# Tuning a minibinder against a DUF2383 domain-containing protein

The target is a DUF2383 domain-containing protein from Bacteroidota.

Target sequence: MQHENQIEVLNDLIRINNDRIEGYKKAAEQLKDERSRLIPLFDQLQTESQTNTTHLKNEVLRLGGDPDQGTTTGGKIYRAWMDVKATFGGDNPESVLMSCEGGEDAAKRAYSSALESGDLGDSLPLVTEQRNAQLQSHDQVKMLRDQYKNS

Starting binder sequence: GDDDDDDDDDDDETDEEKIARLRSLIARLRKNMVKVRKLAREVIAEGEGGEPLRQLAAIGQFMRETIARYEKRIRELEAASQ

Structure prediction before any mutation:
């Protein structure tokens, strides 16, 4: 089947971006303080991730594949741990941002794996652009987490 | 909802207030356990096993142990209230 490996790599990235969307929704739900500062960021990063999935889905369709609609099992388990942490006071800005950073670490690894796969073909420019934006988003989350850590 | 009386602690809490807080935490943990059990059933139904199920079992066990500790603490507070 043509493009099978390329479609698989793109669908992996769709699932990772869906994990990002669900992760930021949960972060916004759990956050107790600093909401006026941080909710706009979480909304922005959800929108970035939604845009990423739209572009990746179009690539999968162009290649004759079936775009994935789900999240990863690892991401679902990660969000279950977020729920547990929130029960024990893990709803402060540092803890919530640390959870977001962990999600961004997973996305960073997924983009690196996709770019190293050799399977992206003519999708390489799109995925490179998304990786570069994701790295900026990761650094922004980390920087904010560090600001609350020093308080 | 904006109860700024977010007491972190035992400093100002009566024993009755501590018990109510612990019961609230237990209720939240039991709600989370329902979600974890549902996710475990989905993982099984999809043919995914091994490591994901082991991780979900660890989350469930942590919550059960925590509930047991909180229930013991409630019993201790009730006994001390004489």
């Amino acid at each position: 089947m043509q493009h099978e490996n390329q479609i698989e790599v793109l669908n992996d990235l769709i699932r990772i971006n869906n994990d990002r969307i669900e992760g930021y929704k949960k972060a916004a739900e759990q956050l107790k303080d600093e909401r006026s500062r941080l909710i706009p960021l979480f909304d922005q990063l959800q929108t970035e991730s939604q845009t990423n999935t739209t572009h990746l889905k179009n690539e999968v369709l162009r290649l004759g594949g079936d775009p994935d609609q789900g999240t990863t099992t690892g991401g679902k388990i990660y969000r279950a741990w977020m729920d547990v942490k929130a029960t024990f006071g893990g709803d402060n800005p540092e803890s919530v941002l640390m959870s977001c950073e962990g999600g961004e670490d997973a996305a960073k690894r997924a983009y690196s794996s996709a770019l190293e796969s050799g399977d992206l073909g003519d999708s390489l420019p799109l995925v490179t652009e998304q990786r570069n934006a994701q790295l900026q988003s990761h650094d922004q989350v980390k920087m904010l987490r560090d600001q609350y850590k020093n308080s | 909802g904006d109860d700024d009386d977010d007491d972190d602690d035992d400093d100002d809490e009566t024993d009755e207030e501590k018990i109510a807080r612990l019961r609230s935490l237990i209720a939240r943990l039991r709600k989370n356990m329902v979600k974890v059990r549902k996710l475990a059933r989905e993982v099984i139904a999809e043919g995914e096993g091994g490591e994901p199920l082991r991780q979900l079992a660890a989350i469930g066990q942590f919550m059960r142990e925590t509930i047991a500790r909180y229930e013991k603490r409630i019993r201790e507070l009730e006994a001390a209230s004489q």

Every structure here, and every gain, loss or lack of change in binding, is computed rather than measured.

## Step 1

True or false: relative to the starting design, our first baseline, Lys31Val + Asn32Ala + Lys35Pro is predicted to favor binding. False; it is predicted to disfavor binding.

Alanine cannot make the hydrogen bond from binder Asn32 to target Thr87, and only grazes target Val84. Pro35 gives up a faint contact with target Asp83 and may distort the binder's second helix. Position 31 has no steady contact before or after.

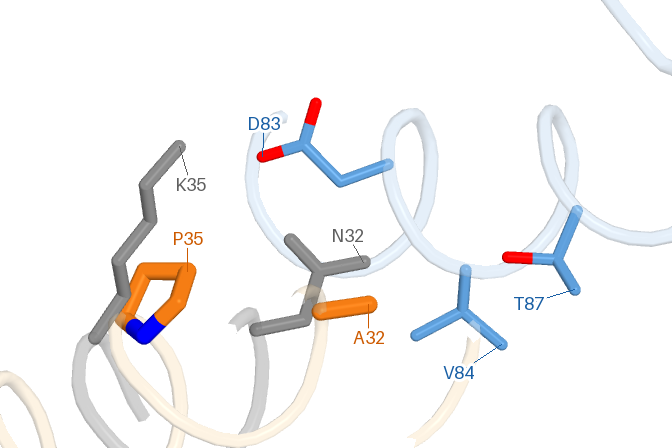
Asn32Ala and Lys35Pro, with old side chains in gray, new ones in orange, and target Asp83, Val84 and Thr87 in blue. Throughout, dashed lines are the polar contacts of just the one model drawn; the discussion ignores those that don't recur across predictions.

## Step 2

Does Leu25Lys + Phe62Pro + Tyr70Phe impair predicted binding? Yes, severely, so the baseline stays.

In the binder, Leu25 rests on target Thr87, Phe62 on target Val84 and Phe88, and Tyr70 on Phe88. None of the replacements holds a steady contact. Uncovering this largely nonpolar patch is probably costly, and proline may also disturb the third helix.

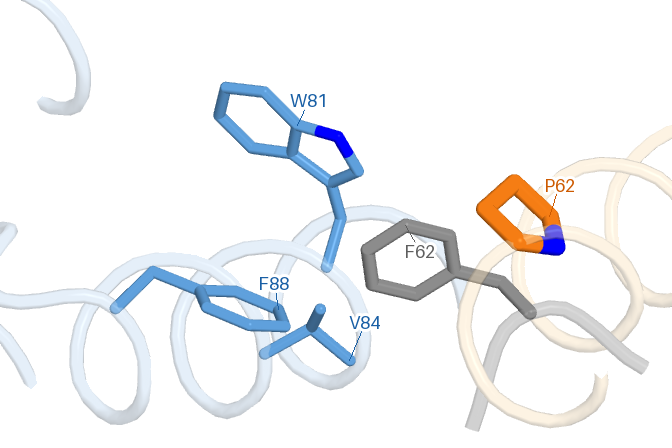
Phe62Pro beside target Trp81, Val84 and Phe88.

## Step 3

Is modelled binding enhanced by Leu39Trp + Tyr70Met? No, it is greatly diminished, and the pair is dropped.

Binder Leu39 normally fits against target Lys76 and Ile77, and Tyr70 against target Phe88. The variant cannot be placed reliably on the target, so its contacts are unknown. Tryptophan may simply be too large for position 39.

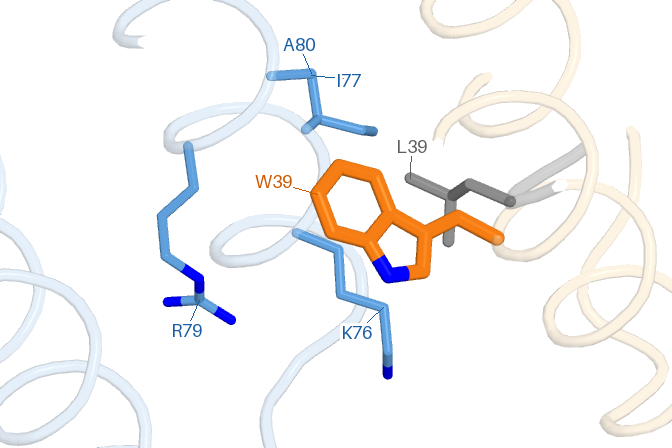
Leu39Trp with target Lys76, Ile77, Arg79 and Ala80.

## Step 4

With Leu29Pro + Leu39Val + Leu56Phe, would you expect a stronger or weaker binder? Weaker, by prediction, so the baseline holds.

Proline removes binder Leu29's packing against target Thr87 and Phe88, and suits a helix poorly. The shorter Val39 reaches target Lys76 but not Ile77. Phe56 still meets Ile77, and binder Phe62 picks up target Trp81, apparently without offsetting the losses.

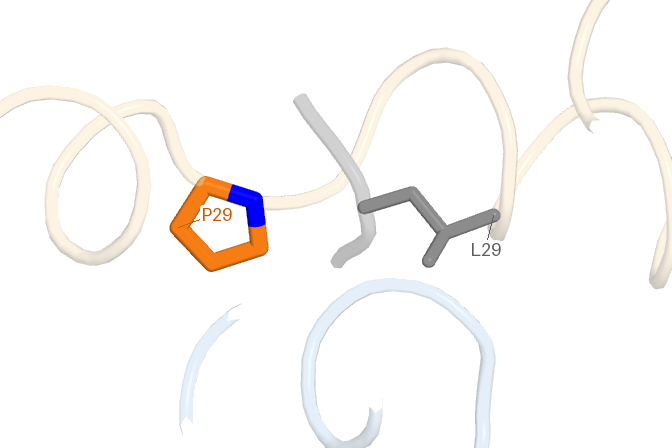
Leu29Pro, with the old binder laid onto the new pose.

## Step 5

What is your call on Leu39Ile + Ile59Val: keep, cut or indifferent? Cut; predicted binding worsens.

Both mutations are conservative, yet binder Ile39, which branches closer to the backbone than leucine, loses target Ile77 while retaining Lys76. Val59 still meets target Trp81, with a smaller side chain. Thinner packing at either site could be responsible.

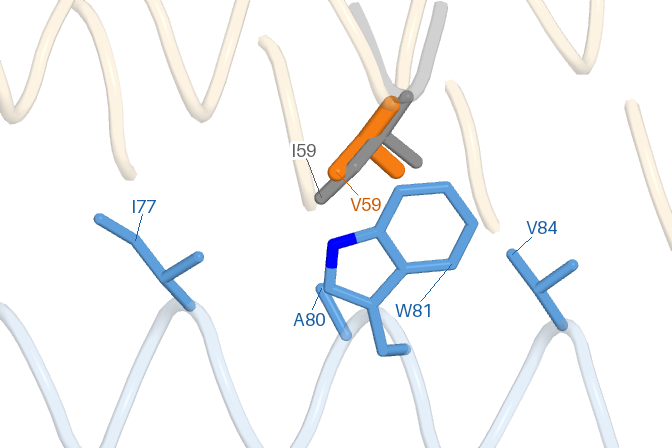
Ile59Val among target Ile77, Ala80, Trp81 and Val84.

## Step 6

True or false: Leu25Ile + Asn32Gln is predicted to favor binding over the baseline. True, and this variant becomes the baseline.

Binder Gln32, one methylene longer than asparagine, preserves the hydrogen bond to target Thr87 while also lying against target Asp83 and bonding to its backbone. Ile25 touches target Phe88 as well as Thr87. Together these gains seem to outweigh the loss of binder Arg28's hydrogen bond to the backbone of target Ala86.

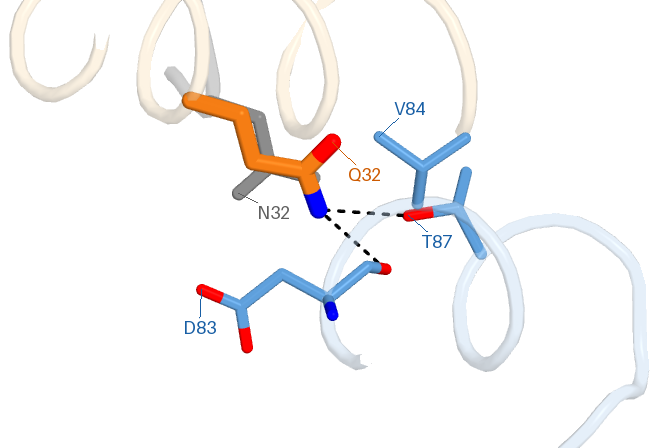
Asn32Gln near target Asp83, Val84 and Thr87.

## Step 7

Does Leu29Val + Gln32Leu impair computed binding? Yes, and neither mutation is kept.

Binder Val29 holds target Phe88 but loses Thr87. Leu32 trades glutamine's hydrogen bonds for purely packing contacts with target Asp83 and Val84. Both positions thus let go of Thr87, which may explain the decline, though their effects cannot be separated.

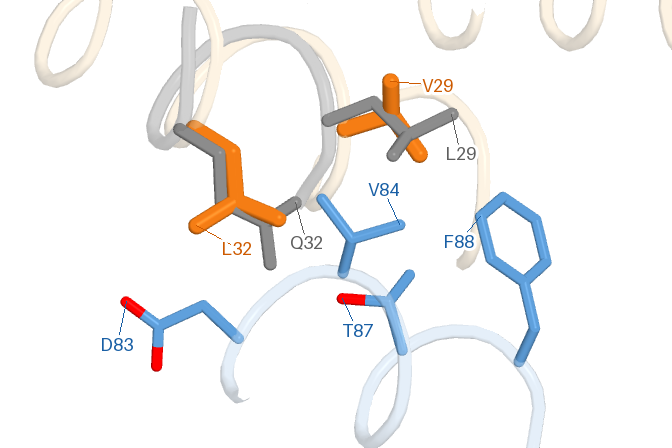
Gln32Leu and Leu29Val facing target Asp83, Val84, Thr87 and Phe88.

## Step 8

Is predicted binding enhanced by Leu39Phe + Gln55Arg + Leu56Phe? No, it falls sharply, and the baseline stands.

Binder Leu39, Gln55 and Leu56 all gather around target Ile77, and every replacement is larger. Crowding is a reasonable guess, but the variant yields no trustworthy bound arrangement in which to check it.

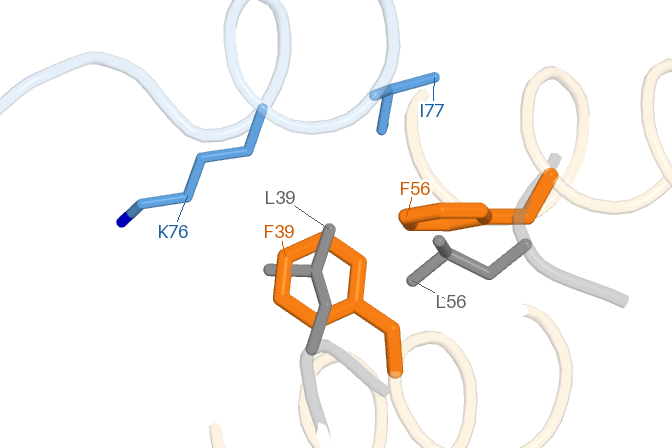
Leu39Phe and Leu56Phe beside target Lys76 and Ile77.

## Step 9

Would Leu29Phe + Gln32Asp + Glu42Asp give a stronger or weaker predicted binder? Much weaker, so it is set aside.

Binder Asp32 loses glutamine's hydrogen bonds and puts a negative charge near target Asp83, making repulsion a likely contributor. Asp42 gives up a slight contact with target Lys76. Phe29 adds target Val84 to its contacts with Thr87 and Phe88, but binder Ile25 slips off Phe88.

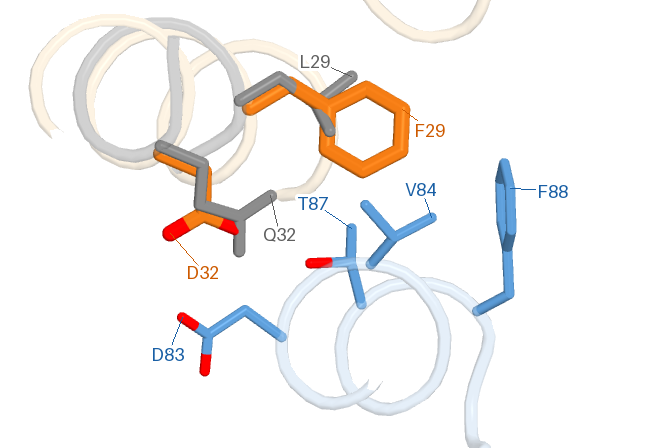
Gln32Asp and Leu29Phe with target Asp83, Val84, Thr87 and Phe88.

## Step 10

Keep, cut or indifferent for Gln32Phe + Thr66Ile? Cut; modelled binding worsens.

Binder Phe32 leans on target Asp83, but its ring cannot replace glutamine's hydrogen bonds. Ile66 meets target Phe88 as threonine does, while nearby binder Phe62 loses that ring. The added nonpolar bulk appears to bring no better fit.

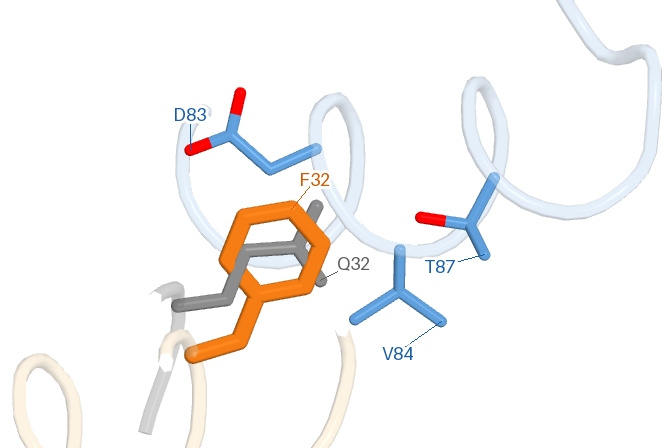
Gln32Phe next to target Asp83, Val84 and Thr87.

## Step 11

True or false: Leu39Arg + Glu48Leu + Leu56Arg is expected to favor binding. False; the prediction strongly disfavors it, and the baseline remains.

With no dependable model of this complex, the old contacts are our only guide. Charged arginines replace binder leucines that cover the nonpolar target Ile77, and leucine cannot supply the hydrogen bond from loop residue Glu48 to target Thr73.

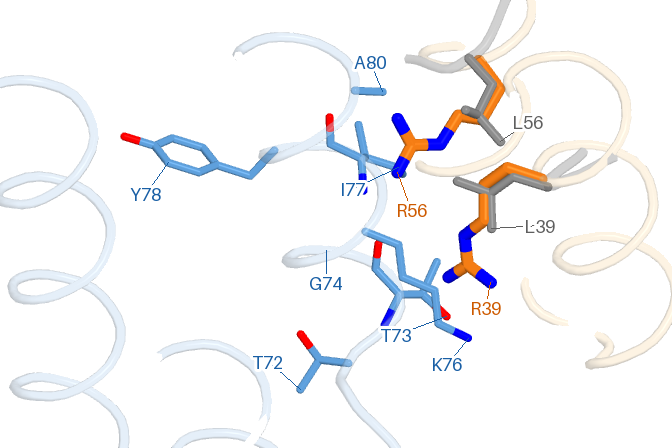
Leu56Arg and Leu39Arg, laid onto the earlier design's pose, near target Thr73, Lys76, Ile77 and Ala80.

## Step 12

Does Arg28Tyr + Leu39Ile + Val43Ser impair predicted binding? Yes, heavily, and the variant is discarded.

In the baseline, binder Arg28 lies against target Thr87, Leu39 covers target Lys76 and Ile77, and Val43 brushes target Thr73. Disturbing both ends of the interface may be too much, but the variant's placement is too uncertain to show a cause.

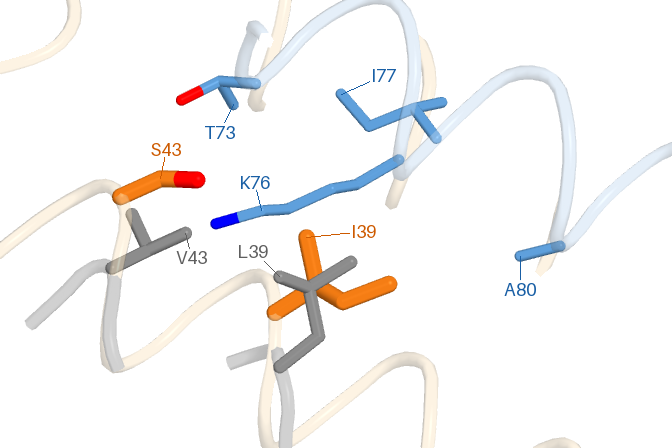
Leu39Ile and Val43Ser with target Thr73, Lys76, Ile77 and Ala80.

## Step 13

Is computed binding enhanced by Arg28Leu + Leu29Asn? No, it is much diminished, so the baseline is unchanged.

Packing fades to glancing contact, for binder Leu28 with target Thr87 and for Asn29 with target Thr87 and Phe88. Polar asparagine is probably a poor partner for that aromatic ring. The unmutated binder Gln32 also loses its hydrogen bonds, suggesting that they depend on neighboring packing.

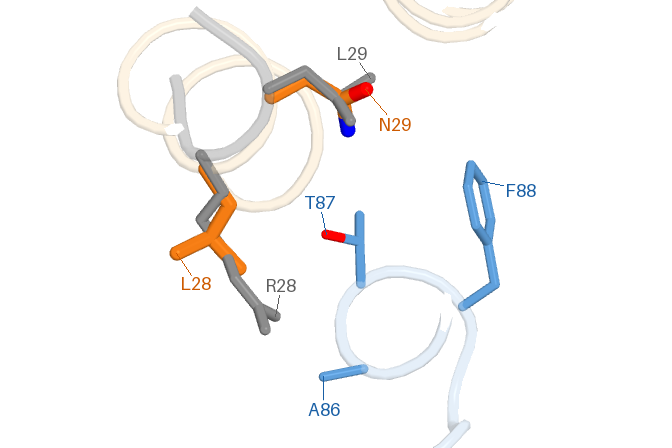
Leu29Asn and Arg28Leu beside target Ala86, Thr87 and Phe88.

## Step 14

If Glu48Phe + Pro52Ile is made, is the predicted binder stronger or weaker? Far weaker, and the pair is left behind.

Binder Glu48 and Pro52 both engage target Thr73, by a hydrogen bond and by packing respectively. Phenylalanine's side chain cannot form that bond, which may matter, but no reliable pose emerges to reveal the new contacts.

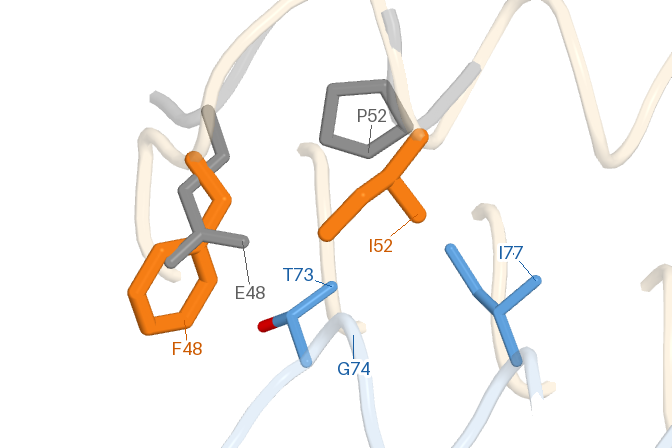
Glu48Phe and Pro52Ile, laid onto the earlier design's pose, with target Thr73, Gly74 and Ile77.

## Step 15

What is your call on Lys35His + Leu39Ile + Pro52Phe: keep, cut or indifferent? Keep; predicted binding improves, and all three enter the baseline.

Binder Phe52 retains target Thr73 and extends to Ile77, just as Ile39 withdraws from Ile77 and holds only target Lys76. That compensation may be why Leu39Ile fares better here than in steps 5 and 12. Binder Glu42 also gains a salt bridge with Lys76, while position 35 still has no steady contact.

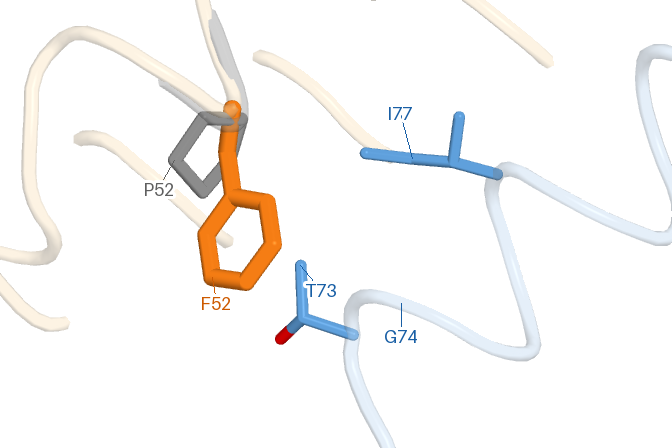
Pro52Phe beside target Thr73, Gly74 and Ile77.

## Step 16

True or false: Ile39Gln + Glu46Asn is predicted to favor binding. False; predicted binding drops steeply, and the baseline stays.

The contacts do not explain this. Binder Gln39 meets target Lys76 as isoleucine does, and position 46 has no lasting contact in either form. Perhaps position 39 needs a nonpolar side chain, or asparagine destabilizes the helix.

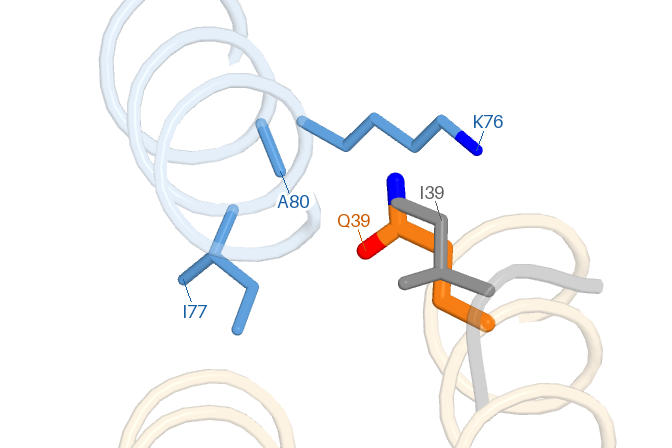
Ile39Gln near target Lys76, Ile77 and Ala80.

## Step 17

Does Ile25Thr + Glu42Lys impair modelled binding? Yes, by a wide margin, so both are rejected.

Reversing the charge at binder position 42 removes the salt bridge with target Lys76 and may repel it. The smaller Thr25 keeps target Phe88 but loses Thr87. The binder also shifts on the target, consistent with a loosened hold at both sites.

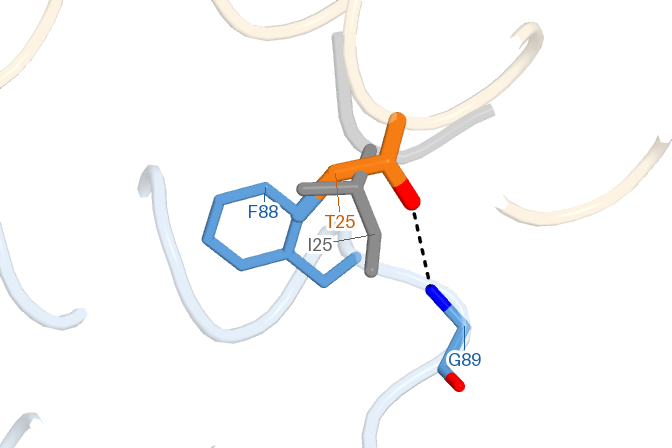
Ile25Thr with target Phe88 and Gly89, the old binder laid onto the new pose.

## Step 18

Is predicted binding enhanced by Gln32Ile + Thr66Trp? Yes, and the pair joins the baseline.

Binder Ile32 gives up glutamine's hydrogen bonds and nestles against target Asp83 and Val84, while Trp66 offers target Phe88 a broad ring in place of threonine. Binder Ile59 now also reaches target Ala80 and Val84. This nonpolar packing seems to compensate, even as binder Ile25 leaves Phe88 and Glu48 stops packing against target Thr73. Leu32 has the same partners in step 7, with the opposite outcome, so shape or the accompanying mutation probably matters.

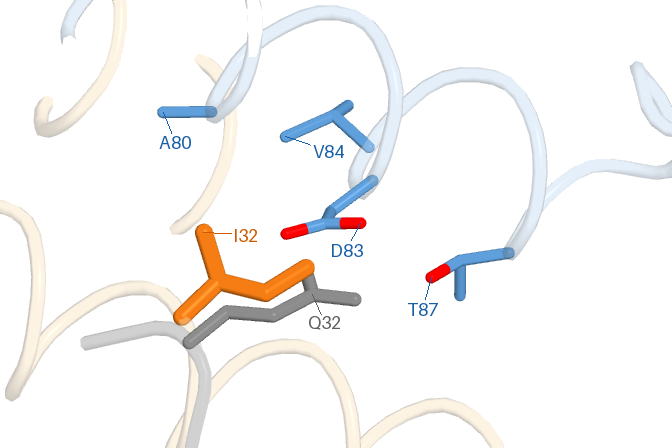
Gln32Ile among target Ala80, Asp83, Val84 and Thr87.

## Step 19

Would you expect Ile59Val + Met63Ser to make a stronger or weaker binder? Neither; predicted binding is comparable, and the baseline is retained.

Binder Val59 keeps target Trp81 but loses Ala80 and Val84, and Ser63 only skims Val84 where methionine packs against it. Coverage of Val84 by binder Ile32 and Phe62 may make these losses tolerable.

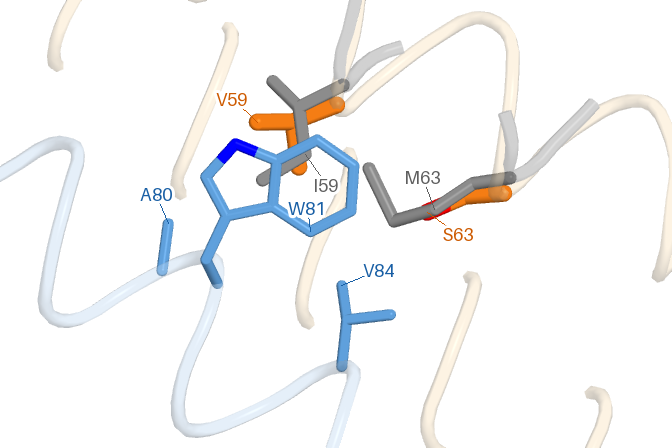
Ile59Val and Met63Ser facing target Ala80, Trp81 and Val84.

## What this target wants from a binder

The best design comes from step 18 and is predicted to bind far better than the start, with a confidently modelled interface. It carries Leu25Ile + Asn32Ile + Lys35His + Leu39Ile + Pro52Phe + Thr66Trp.

Final binder sequence: GDDDDDDDDDDDETDEEKIARLRSIIARLRKIMVHVRKIAREVIAEGEGGEFLRQLAAIGQFMREWIARYEKRIRELEAASQ

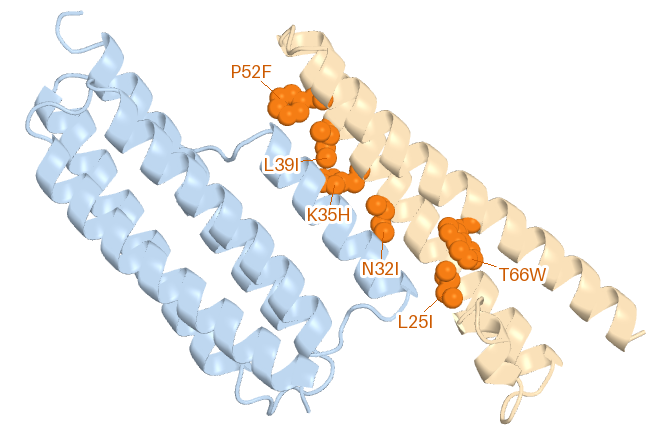
The final complex, with the target in pale blue, the binder in pale orange, and side chains that differ from the start as orange spheres.

The predictions favor a mostly nonpolar face on the binder's second and third helices, covering the target's helical surface from Thr73 to Phe88. Because mutations always come in groups, preferences at single positions are inferences.

Around target Phe88, the favored binder residues are Leu29 and the aromatic Phe62, Trp66 and Tyr70, with Arg28 and Leu29 against target Thr87. Binder position 32, facing target Asp83, suits hydrogen-bonding glutamine or, alongside Trp66, isoleucine. Binder positions 59 and 63 cover the middle and tolerate smaller residues in the final setting.

At the other end, binder Phe52, Gln55 and Leu56 surround target Ile77. Binder position 39 suits leucine, or isoleucine alongside Phe52. The acidic binder residues Glu42 and Glu48 supply a salt bridge to target Lys76 and a hydrogen bond to target Thr73.

The predictions disfavor combinations that introduce prolines into these helices, place like charges near target Asp83 or Lys76, remove binder Glu48, shrink binder Leu29 or make it polar, or put aromatic, polar or charged side chains at binder position 39.